Biochemist: The target is a protein-tyrosine-phosphatase from Nitrosococcus, possibly just one domain of it: MMILREWFQGSKQVLPRSSEDKIGVLFVCMANFCRSPMAKGLFQQLVAHHHLSHAIFVDAAGTHGHFAGERPDPRARTCCRRRGIDIDRYRARQIQPIDFIKFDYLIAMDHSNLAMLKKLTPEGQARKIRLLLELAPHLRRQDVPDPYYGPPSEFEASLDLIEEAAHSLLNEIRQRHLSSLAPSSG

The starting design is a 92-residue minibinder: MRRRGEGYTPEEVDRRYEQHEDEHPIDWKELKREFLRERGYDASAYNADSDDDDDWDDVSDEDYDEYLEDYQEFIFDRMRELFREADRRRRR

Computed backbone of the complex, before any changes:
């Protein structure tokens, strides 16, 4: 049974993603502290700008639980705030087994995240796991670098890469899923 | 602003954790409780569930950022201890 049909149940906030008939997108980094909160905030804003919040649900998680319950890194909060993206109240969380079922896309920031997701995934769900920058091959980059140990400019650089790939991701979702969920124009 | 560890930088700690996590599983929830107790942080202010009412209104951004730096240091120090202990055991 297609996961997309189970996800659309016509409901609202804090709902199981599979019951909302929404395309679920989960951004994943190591600790859900720097890169994935920025990706979530940026992509949620992009979805809203295209008036697709009723069709796409966005969340983030870490492969590990270092900072579970904590707000994002102050540098990530500042970087996003400069772009009008408010992530100040996000709380880090570790990925759960149910996330592999509830989300249609599990988007890894780098190859270490990708390898861990492939290790954690239930049977039959590996096809949902994607490396973010593979969605934007024109960047000629494979990984969004972890800015945690770098200067604040690394947060800006990482967010630039995320932004470019986020546009490509949204385009793919619109073409593959929203056309099949909505009456064709034709 | 961050103290770099003697013997292990934070980057080295992360790399080792990723390589060895199945040998040294960490209960992050318990580790945070231990941190709060040892450093004297009020758990009702710093360890509230995300599903509860918004608890961050009771902690200023400045105090929260100071707490967060302290917690980051504690996590990396604890991970270094675990890897030093694991290295000693592996030599046997």
């Amino acid at each position: 049974m297609m996961i997309l049909r189970e996800w659309f149940q016509g409901s609202k906030q804090v709902l199981p993603r599979s019951s909302e008939d929404k395309i679920g997108v989960l951004f994943v980094c190591m600790a859900n502290f720097c890169r994935s909160p920025m990706a979530k905030g940026l992509f949620q804003q992009l979805v809203a700008h295209h008036h697709l919040s009723h069709a796409i649900f966005v969340d983030a998680a870490g492969t590990h639980g270092h900072f579970a319950g904590e707000r994002p890194d102050p540098r990530a909060r500042t970087c996003c705030r400069r772009r009008g993206i408010d992530i100040d109240r996000y709380r880090a969380r570790q990925i759960q087994p149910i996330d592999f079922i509830k989300f249609d896309y599990l988007i890894a920031m780098d190859h270490s995240n990708l390898a861990m997701l492939k290790k954690l995934t239930p049977e039959g769900q590996a096809r949902k796991i994607r490396l973010l920058l593979e969605l934007a091959p024109h960047l000629r980059r494979q990984d969004v670098p972890d800015p945690y140990y770098g200067p604040p400019s690394e947060f800006e650089a990482s967010l630039d890469l995320i932004e470019e790939a986020a546009h490509s991701l949204l385009n793919e979702i619109r073409q593959r899923h929203l056309s099949s969920l909505a009456p064709s124009s034709g | 602003m961050r103290r770099r560890g003697e013997g292990y930088t934070p980057e080295e700690v992360d790399r080792r954790y990723e390589q060895h996590e199945d040998e040294h599983p960490i209960d992050w929830k318990e580790l945070k409780r231990e941190f709060l107790r040892e450093r004297g942080y009020d758990a009702s202010a710093y360890n509230a569930d995300s599903d509860d009412d918004d608890d961050w209104d009771d902690v200023s951004d400045e105090d929260y950022d100071e707490y967060l730096e302290d917690y980051q240091e504690f996590i990396f120090d604890r991970m270094r201890e675990l890897f030093r202990e694991a290295d000693r055991r592996r030599r046997r």

How does it sit?

Structural biologist: Computation, not measurement, supplies every structure and every verdict on binding here. The binder's first and third helices lie mainly against target loops, the first near Met30, His64 and Tyr149, the third along Phe67, Glu70 and Arg71. Each trial modifies the best design so far, the reference.

Biochemist: The first trial makes Y67E and Y71Q. Both binder tyrosines touch target Glu70, Tyr67 with a hydrogen bond; Tyr71 also meets target Phe67 and hydrogen-bonds to the His66 backbone. Do these substitutions tend to improve or spoil binding?

Structural biologist: They are predicted to spoil it badly. No reliable pose emerges. Losing both rings and putting an acid beside target Glu70 could each contribute.

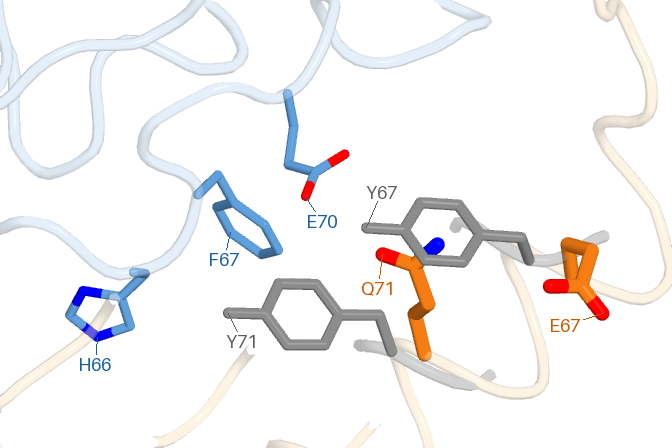
Y71Q and Y67E laid onto the earlier pose by target His66, Phe67 and Glu70, with old side chains gray, new ones orange and target residues blue. Dashes in these pictures mark polar contacts in a single prediction; a bond that most other predictions lack is treated as absent in the text.

Biochemist: Next come D55E and W56D, in a binder loop. Asp55 has no steady partner; Trp56 rests on target Arg71 and Arg91. Does this variant hold on as well?

Structural biologist: Yes, about as well in the prediction. Glu55 stays free and Asp56 only grazes target Arg91, so the tryptophan seems dispensable.

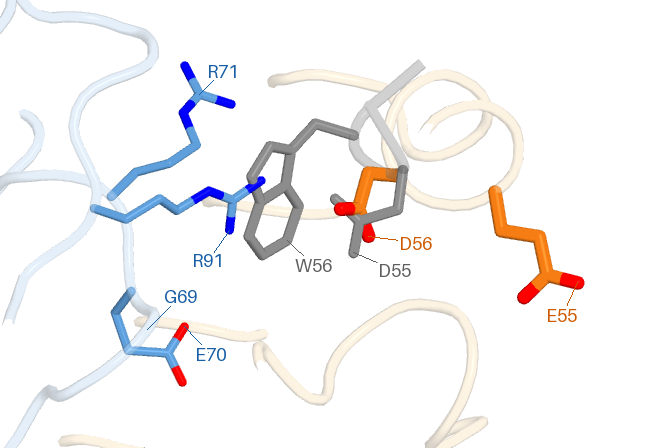
W56D and D55E near target Arg71 and Arg91.

Biochemist: Binder Tyr17 lies against target His64 and His66, and Ala48 brushes target Arg91. True or false: Y17F with A48E would outperform the reference.

Structural biologist: False, they are predicted to tie. Phe17 keeps both histidines and adds target Met30, while Glu48 finds no partner. The hydroxyl appears unnecessary.

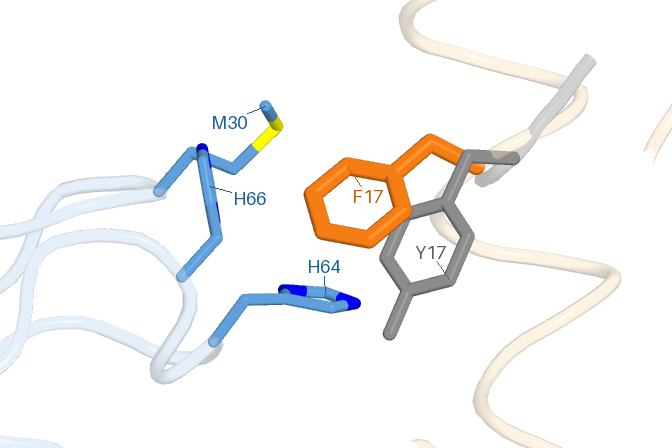
Y17F with target Met30, His64 and His66.

Biochemist: Binder Glu21 hydrogen-bonds to target His64, and Asp22 scarcely reaches target Lys119. Should E21D with D22R bind worse?

Structural biologist: No, it should bind about the same. Asp21 still touches His64, without the hydrogen bond. Arg22 lies on target Met116 but near the positive Lys119, so packing and repulsion may cancel.

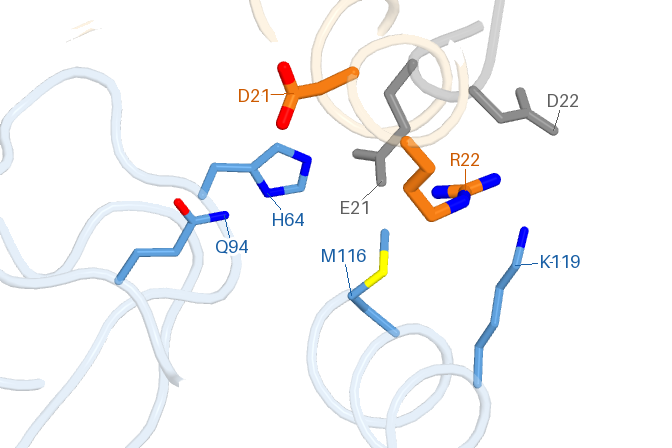
E21D and D22R near target His64, Met116 and Lys119.

Biochemist: Take Y17L and D22E, at positions we have met, plus I75V, where the isoleucine touches target His66 and Phe67. Are they worth keeping?

Structural biologist: Yes, predicted binding improves, making this the reference. Leu17 contacts target Met30 and both histidines, Val75 keeps the isoleucine's partners, and Glu22 forms a salt bridge with target Lys119. Glutamate's longer reach plausibly helps, though the three share the credit.

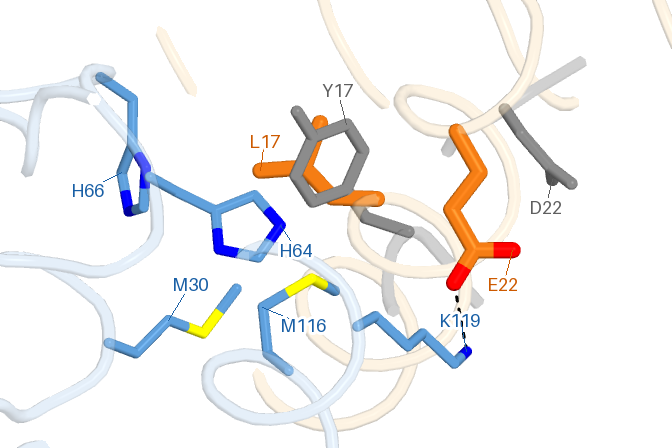
Y17L and D22E with target Met30, His64, His66 and Lys119.

Biochemist: Now E18F, A48W, W56H and Q72L. On the target, binder Glu18 touches His64, the Ala48 backbone hydrogen-bonds to Arg91, and Trp56 covers Arg71 and Arg91. Gln72 contacts Phe33, Phe67 and Tyr148, hydrogen-bonding to the last. Better binding or poorer?

Structural biologist: Poorer, by prediction. Phe18 shifts to target Met116 and Lys119, while Trp48 and His56 lack steady contacts. Leu72 keeps the phenylalanines but loses target Tyr148, a possible cost that cannot be separated from the others.

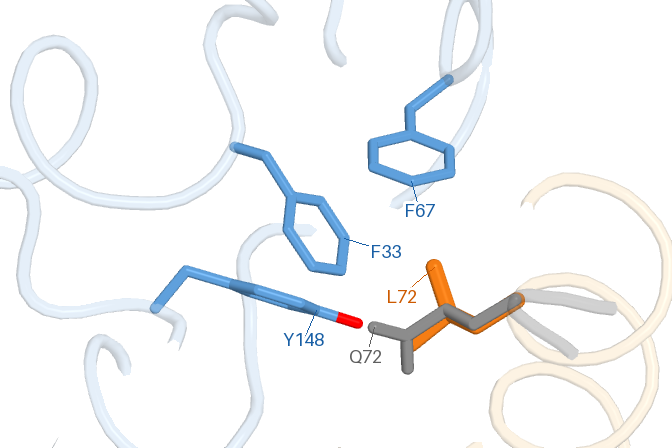
Q72L with target Phe33, Phe67 and Tyr148.

Biochemist: Consider D14M, W56Q, Y71H and F76L. Binder Asp14 touches target Met30 and hydrogen-bonds to Tyr149, near the negative Asp146. Trp56 covers its arginines, Tyr71 meets target Phe67 and Glu70, and Phe76 meets target Phe67 and Tyr148. Does the hold survive?

Structural biologist: No, the modelled hold is far weaker. Met14 packs without hydrogen bonding, and Gln56 and Leu76 only skim the target. His71 hydrogen-bonds to target Glu70 but leaves Phe67. Stripping two aromatic partners from that ring may be costly.

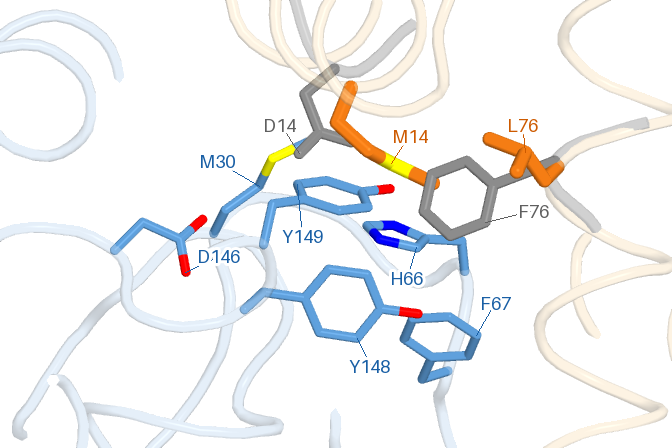
D14M and F76L near target Met30, Phe67, Tyr148 and Tyr149.

Biochemist: Y71K and F76M replace those same two binder rings on target Phe67. True or false: this would beat the reference.

Structural biologist: False, it is expected to fall far behind. Lys71 makes a salt bridge with target Glu70 and a hydrogen bond to the His66 backbone, yet both new residues miss Phe67. Charge pairing apparently cannot make up for the lost packing.

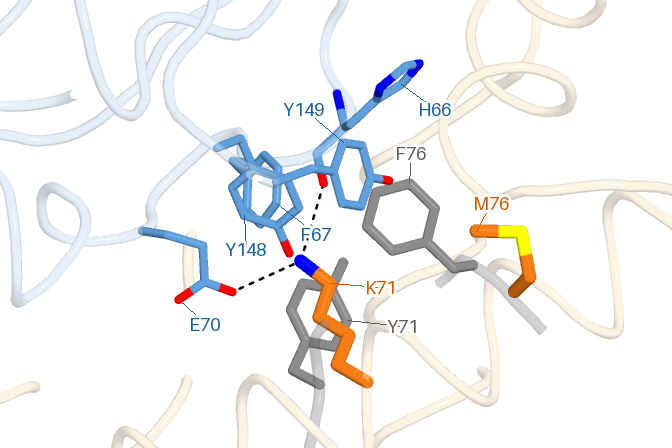
Y71K and F76M near target His66, Phe67, Glu70 and Tyr148.

Biochemist: What of E11R and F76Y? Binder Glu11 leans on target Tyr149, and Phe76 on target Phe67 and Tyr148. Should binding suffer?

Structural biologist: No, it should improve, and this becomes the reference. Arg11 stays on Tyr149, Tyr76 contacts target His66 and Tyr148, and binder Asp14 gains a hydrogen bond to His66. Retaining a ring at 76 may suit this aromatic patch, but either substitution could be responsible.

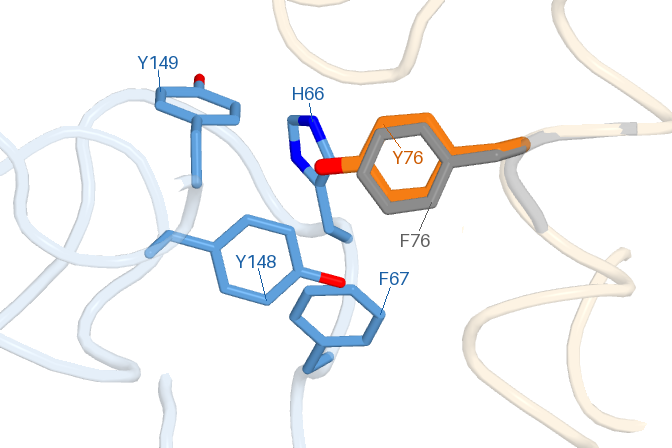
F76Y among target His66, Phe67, Tyr148 and Tyr149.

Biochemist: Then E18P, H24Y, S50A and D53P. Binder Glu18 now touches target Met30 and Ser112, near Asp110. His24 is unengaged, and the Ser50 and Asp53 backbones hydrogen-bond to target Arg91 and Arg89 respectively. Worth adopting?

Structural biologist: Yes, computed binding improves, so all four carry forward. Pro18 nestles against target Met30 and His64, and binder Tyr76 returns to target Phe67. The other three make little or no contact. Removing an acid near target Asp110 may help, though nothing isolates it.

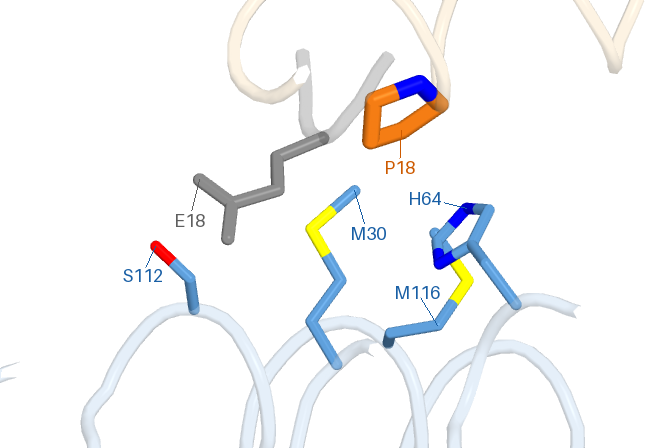
E18P near target Met30, His64 and Ser112.

Biochemist: S44A, E69A and F74Y alter binder residues with no steady target contact. Do they help or harm?

Structural biologist: They seem to do neither in the prediction, probably because their replacements also stay off the interface.

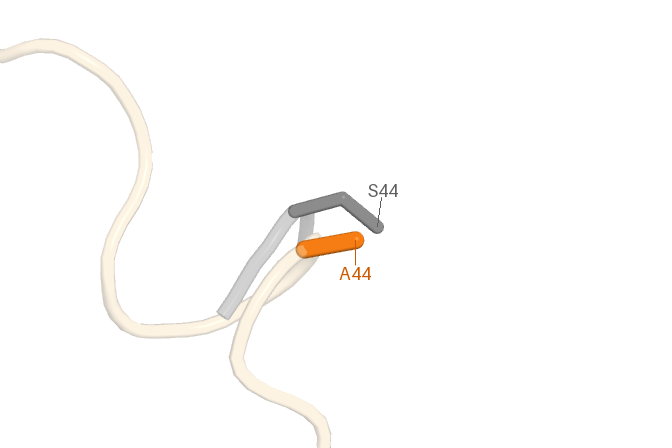
S44A, with no target residue close enough to draw.

Biochemist: With D14N and Y67H, is the hold as good? Binder Asp14 now hydrogen-bonds to target His66 and Tyr149, and Tyr67 to target Glu70.

Structural biologist: No, it is predicted to be much weaker, with no dependable pose. Asparagine drops the charge and histidine shortens the reach. Either could matter, although both trials replacing Tyr67 lose the pose.

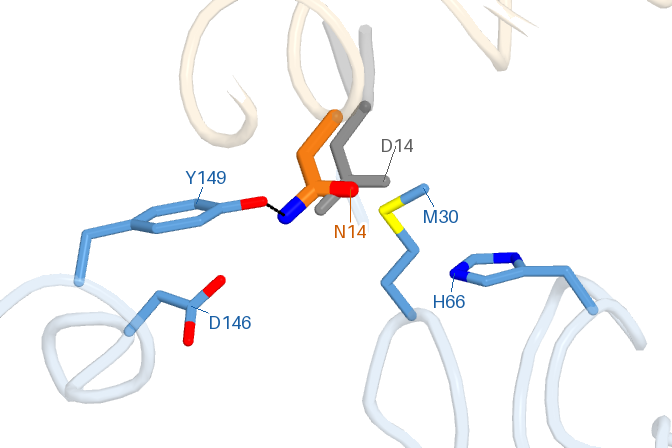
D14N near target Met30, His66, Asp146 and Tyr149.

Biochemist: Binder Pro10 sits on target Tyr149, while Asp51 is free. True or false: P10R with D51P would come out ahead.

Structural biologist: False, a tie is predicted. Arg10 keeps Tyr149 and adds packing and a hydrogen bond with target Tyr148; Pro51 stays free. The contacts don't explain why nothing is gained.

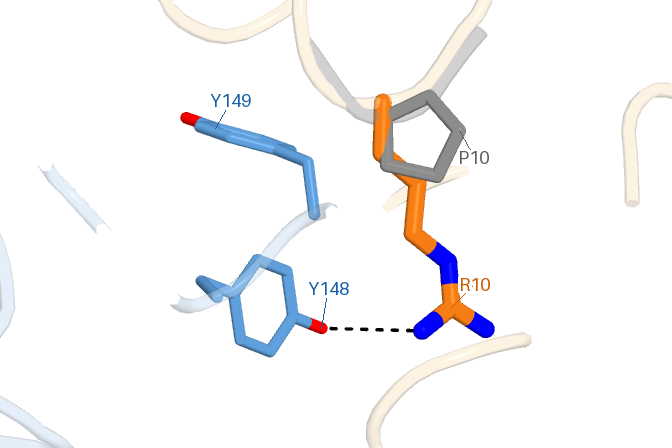
P10R with target Tyr148 and Tyr149.

Biochemist: R4P and K29L change unengaged binder residues, and W56S takes the tryptophan off target Arg71 and Arg91. Should that bind worse?

Structural biologist: No, about the same is expected. Pro4 and Leu29 remain unengaged, and Ser56 hydrogen-bonds to both arginines, using its backbone for Arg71. Again the large ring looks optional.

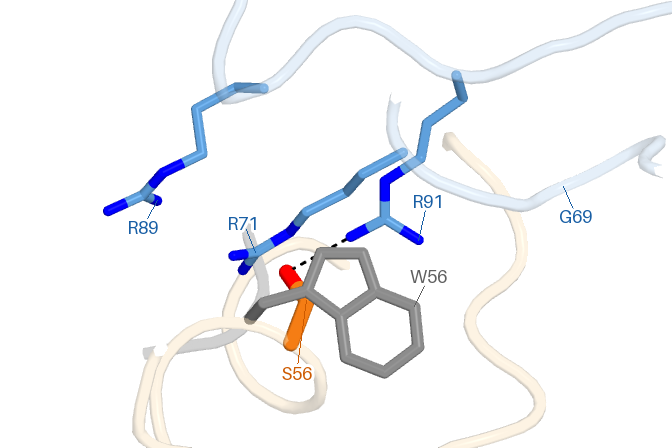
W56S near target Arg71 and Arg91.

Biochemist: How about R11A, P53D, W56F and Y71K? On the target, binder Arg11 touches Tyr149, Pro53 brushes Arg91, Trp56 covers the arginines, and Tyr71 contacts His66, Phe67 and Glu70. Worth keeping?

Structural biologist: No, predicted binding declines sharply. Ala11 retains Tyr149, Asp53 is free, and Phe56 makes only glancing contacts. Lys71 pairs with target Glu70 but loses His66 and Phe67. That is the likeliest cause, since every variant lacking Tyr71 fares much worse, although it never changes alone.

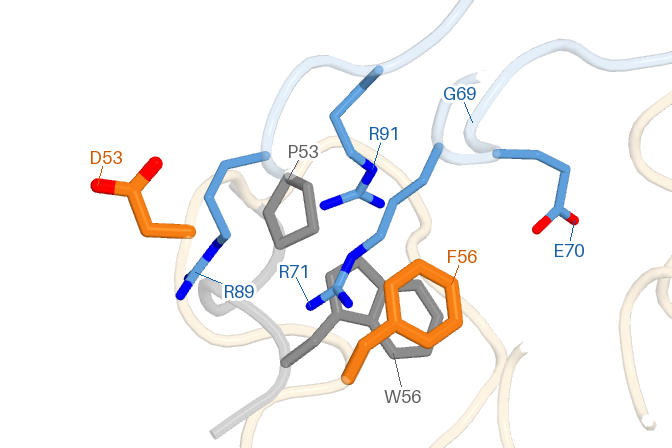
W56F and P53D near target Glu70, Arg71, Arg89 and Arg91.

Biochemist: Binder Asp70 has no steady partner, and Met79 touches target His66. Do D70A and M79L improve or spoil binding?

Structural biologist: Neither, as modelled. Neither new residue holds a contact, but binder Tyr76 picks up target His66, perhaps compensating.

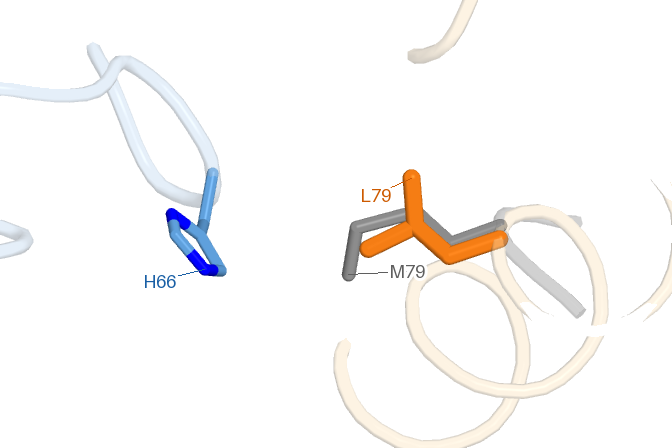
M79L near target His66.

Biochemist: Which design is best overall?

Structural biologist: The one carrying E11R, Y17L, E18P, D22E, H24Y, S50A, D53P, I75V and F76Y. It has a confidently modelled interface and is predicted to bind far better than the start: MRRRGEGYTPREVDRRLPQHEEEYPIDWKELKREFLRERGYDASAYNADADDPDDWDDVSDEDYDEYLEDYQEFVYDRMRELFREADRRRRR

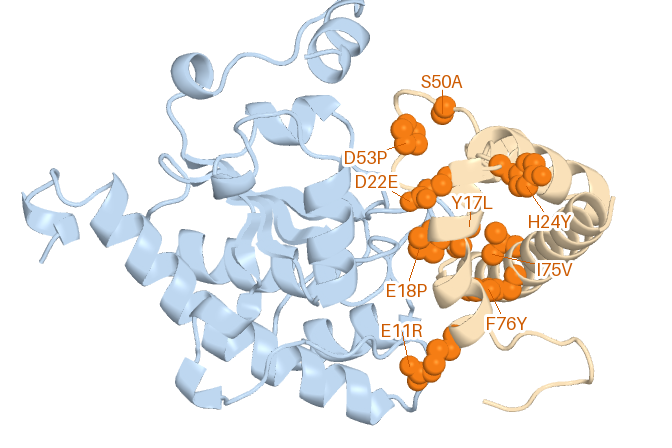
The final complex, with the target pale blue, the binder pale orange and side chains differing from the start as orange spheres.

Biochemist: What does this target want from a binder?

Structural biologist: The predictions favor tyrosines at binder positions 67 and 71, against target Glu70 and Phe67, with an aromatic at 76 and a hydrogen-bonding glutamine at 72 beside target Tyr148. On the first helix, they favor Asp14 bonding to target His66 and Tyr149, nonpolar side chains at 17 and 18 over target Met30 and His64, and glutamate at 22 facing target Lys119. Binder Lys32, Asp61 and Asp65 supply salt bridges to target Glu70, Arg71 and Arg77, though their importance is untested.

Position 56 tolerates small polar residues, and changes away from the interface generally do little. Since substitutions come in groups, individual roles remain inferences, but the predictions argue against trading the rings at 67, 71 and 76 for smaller or charged side chains, even when a new salt bridge results.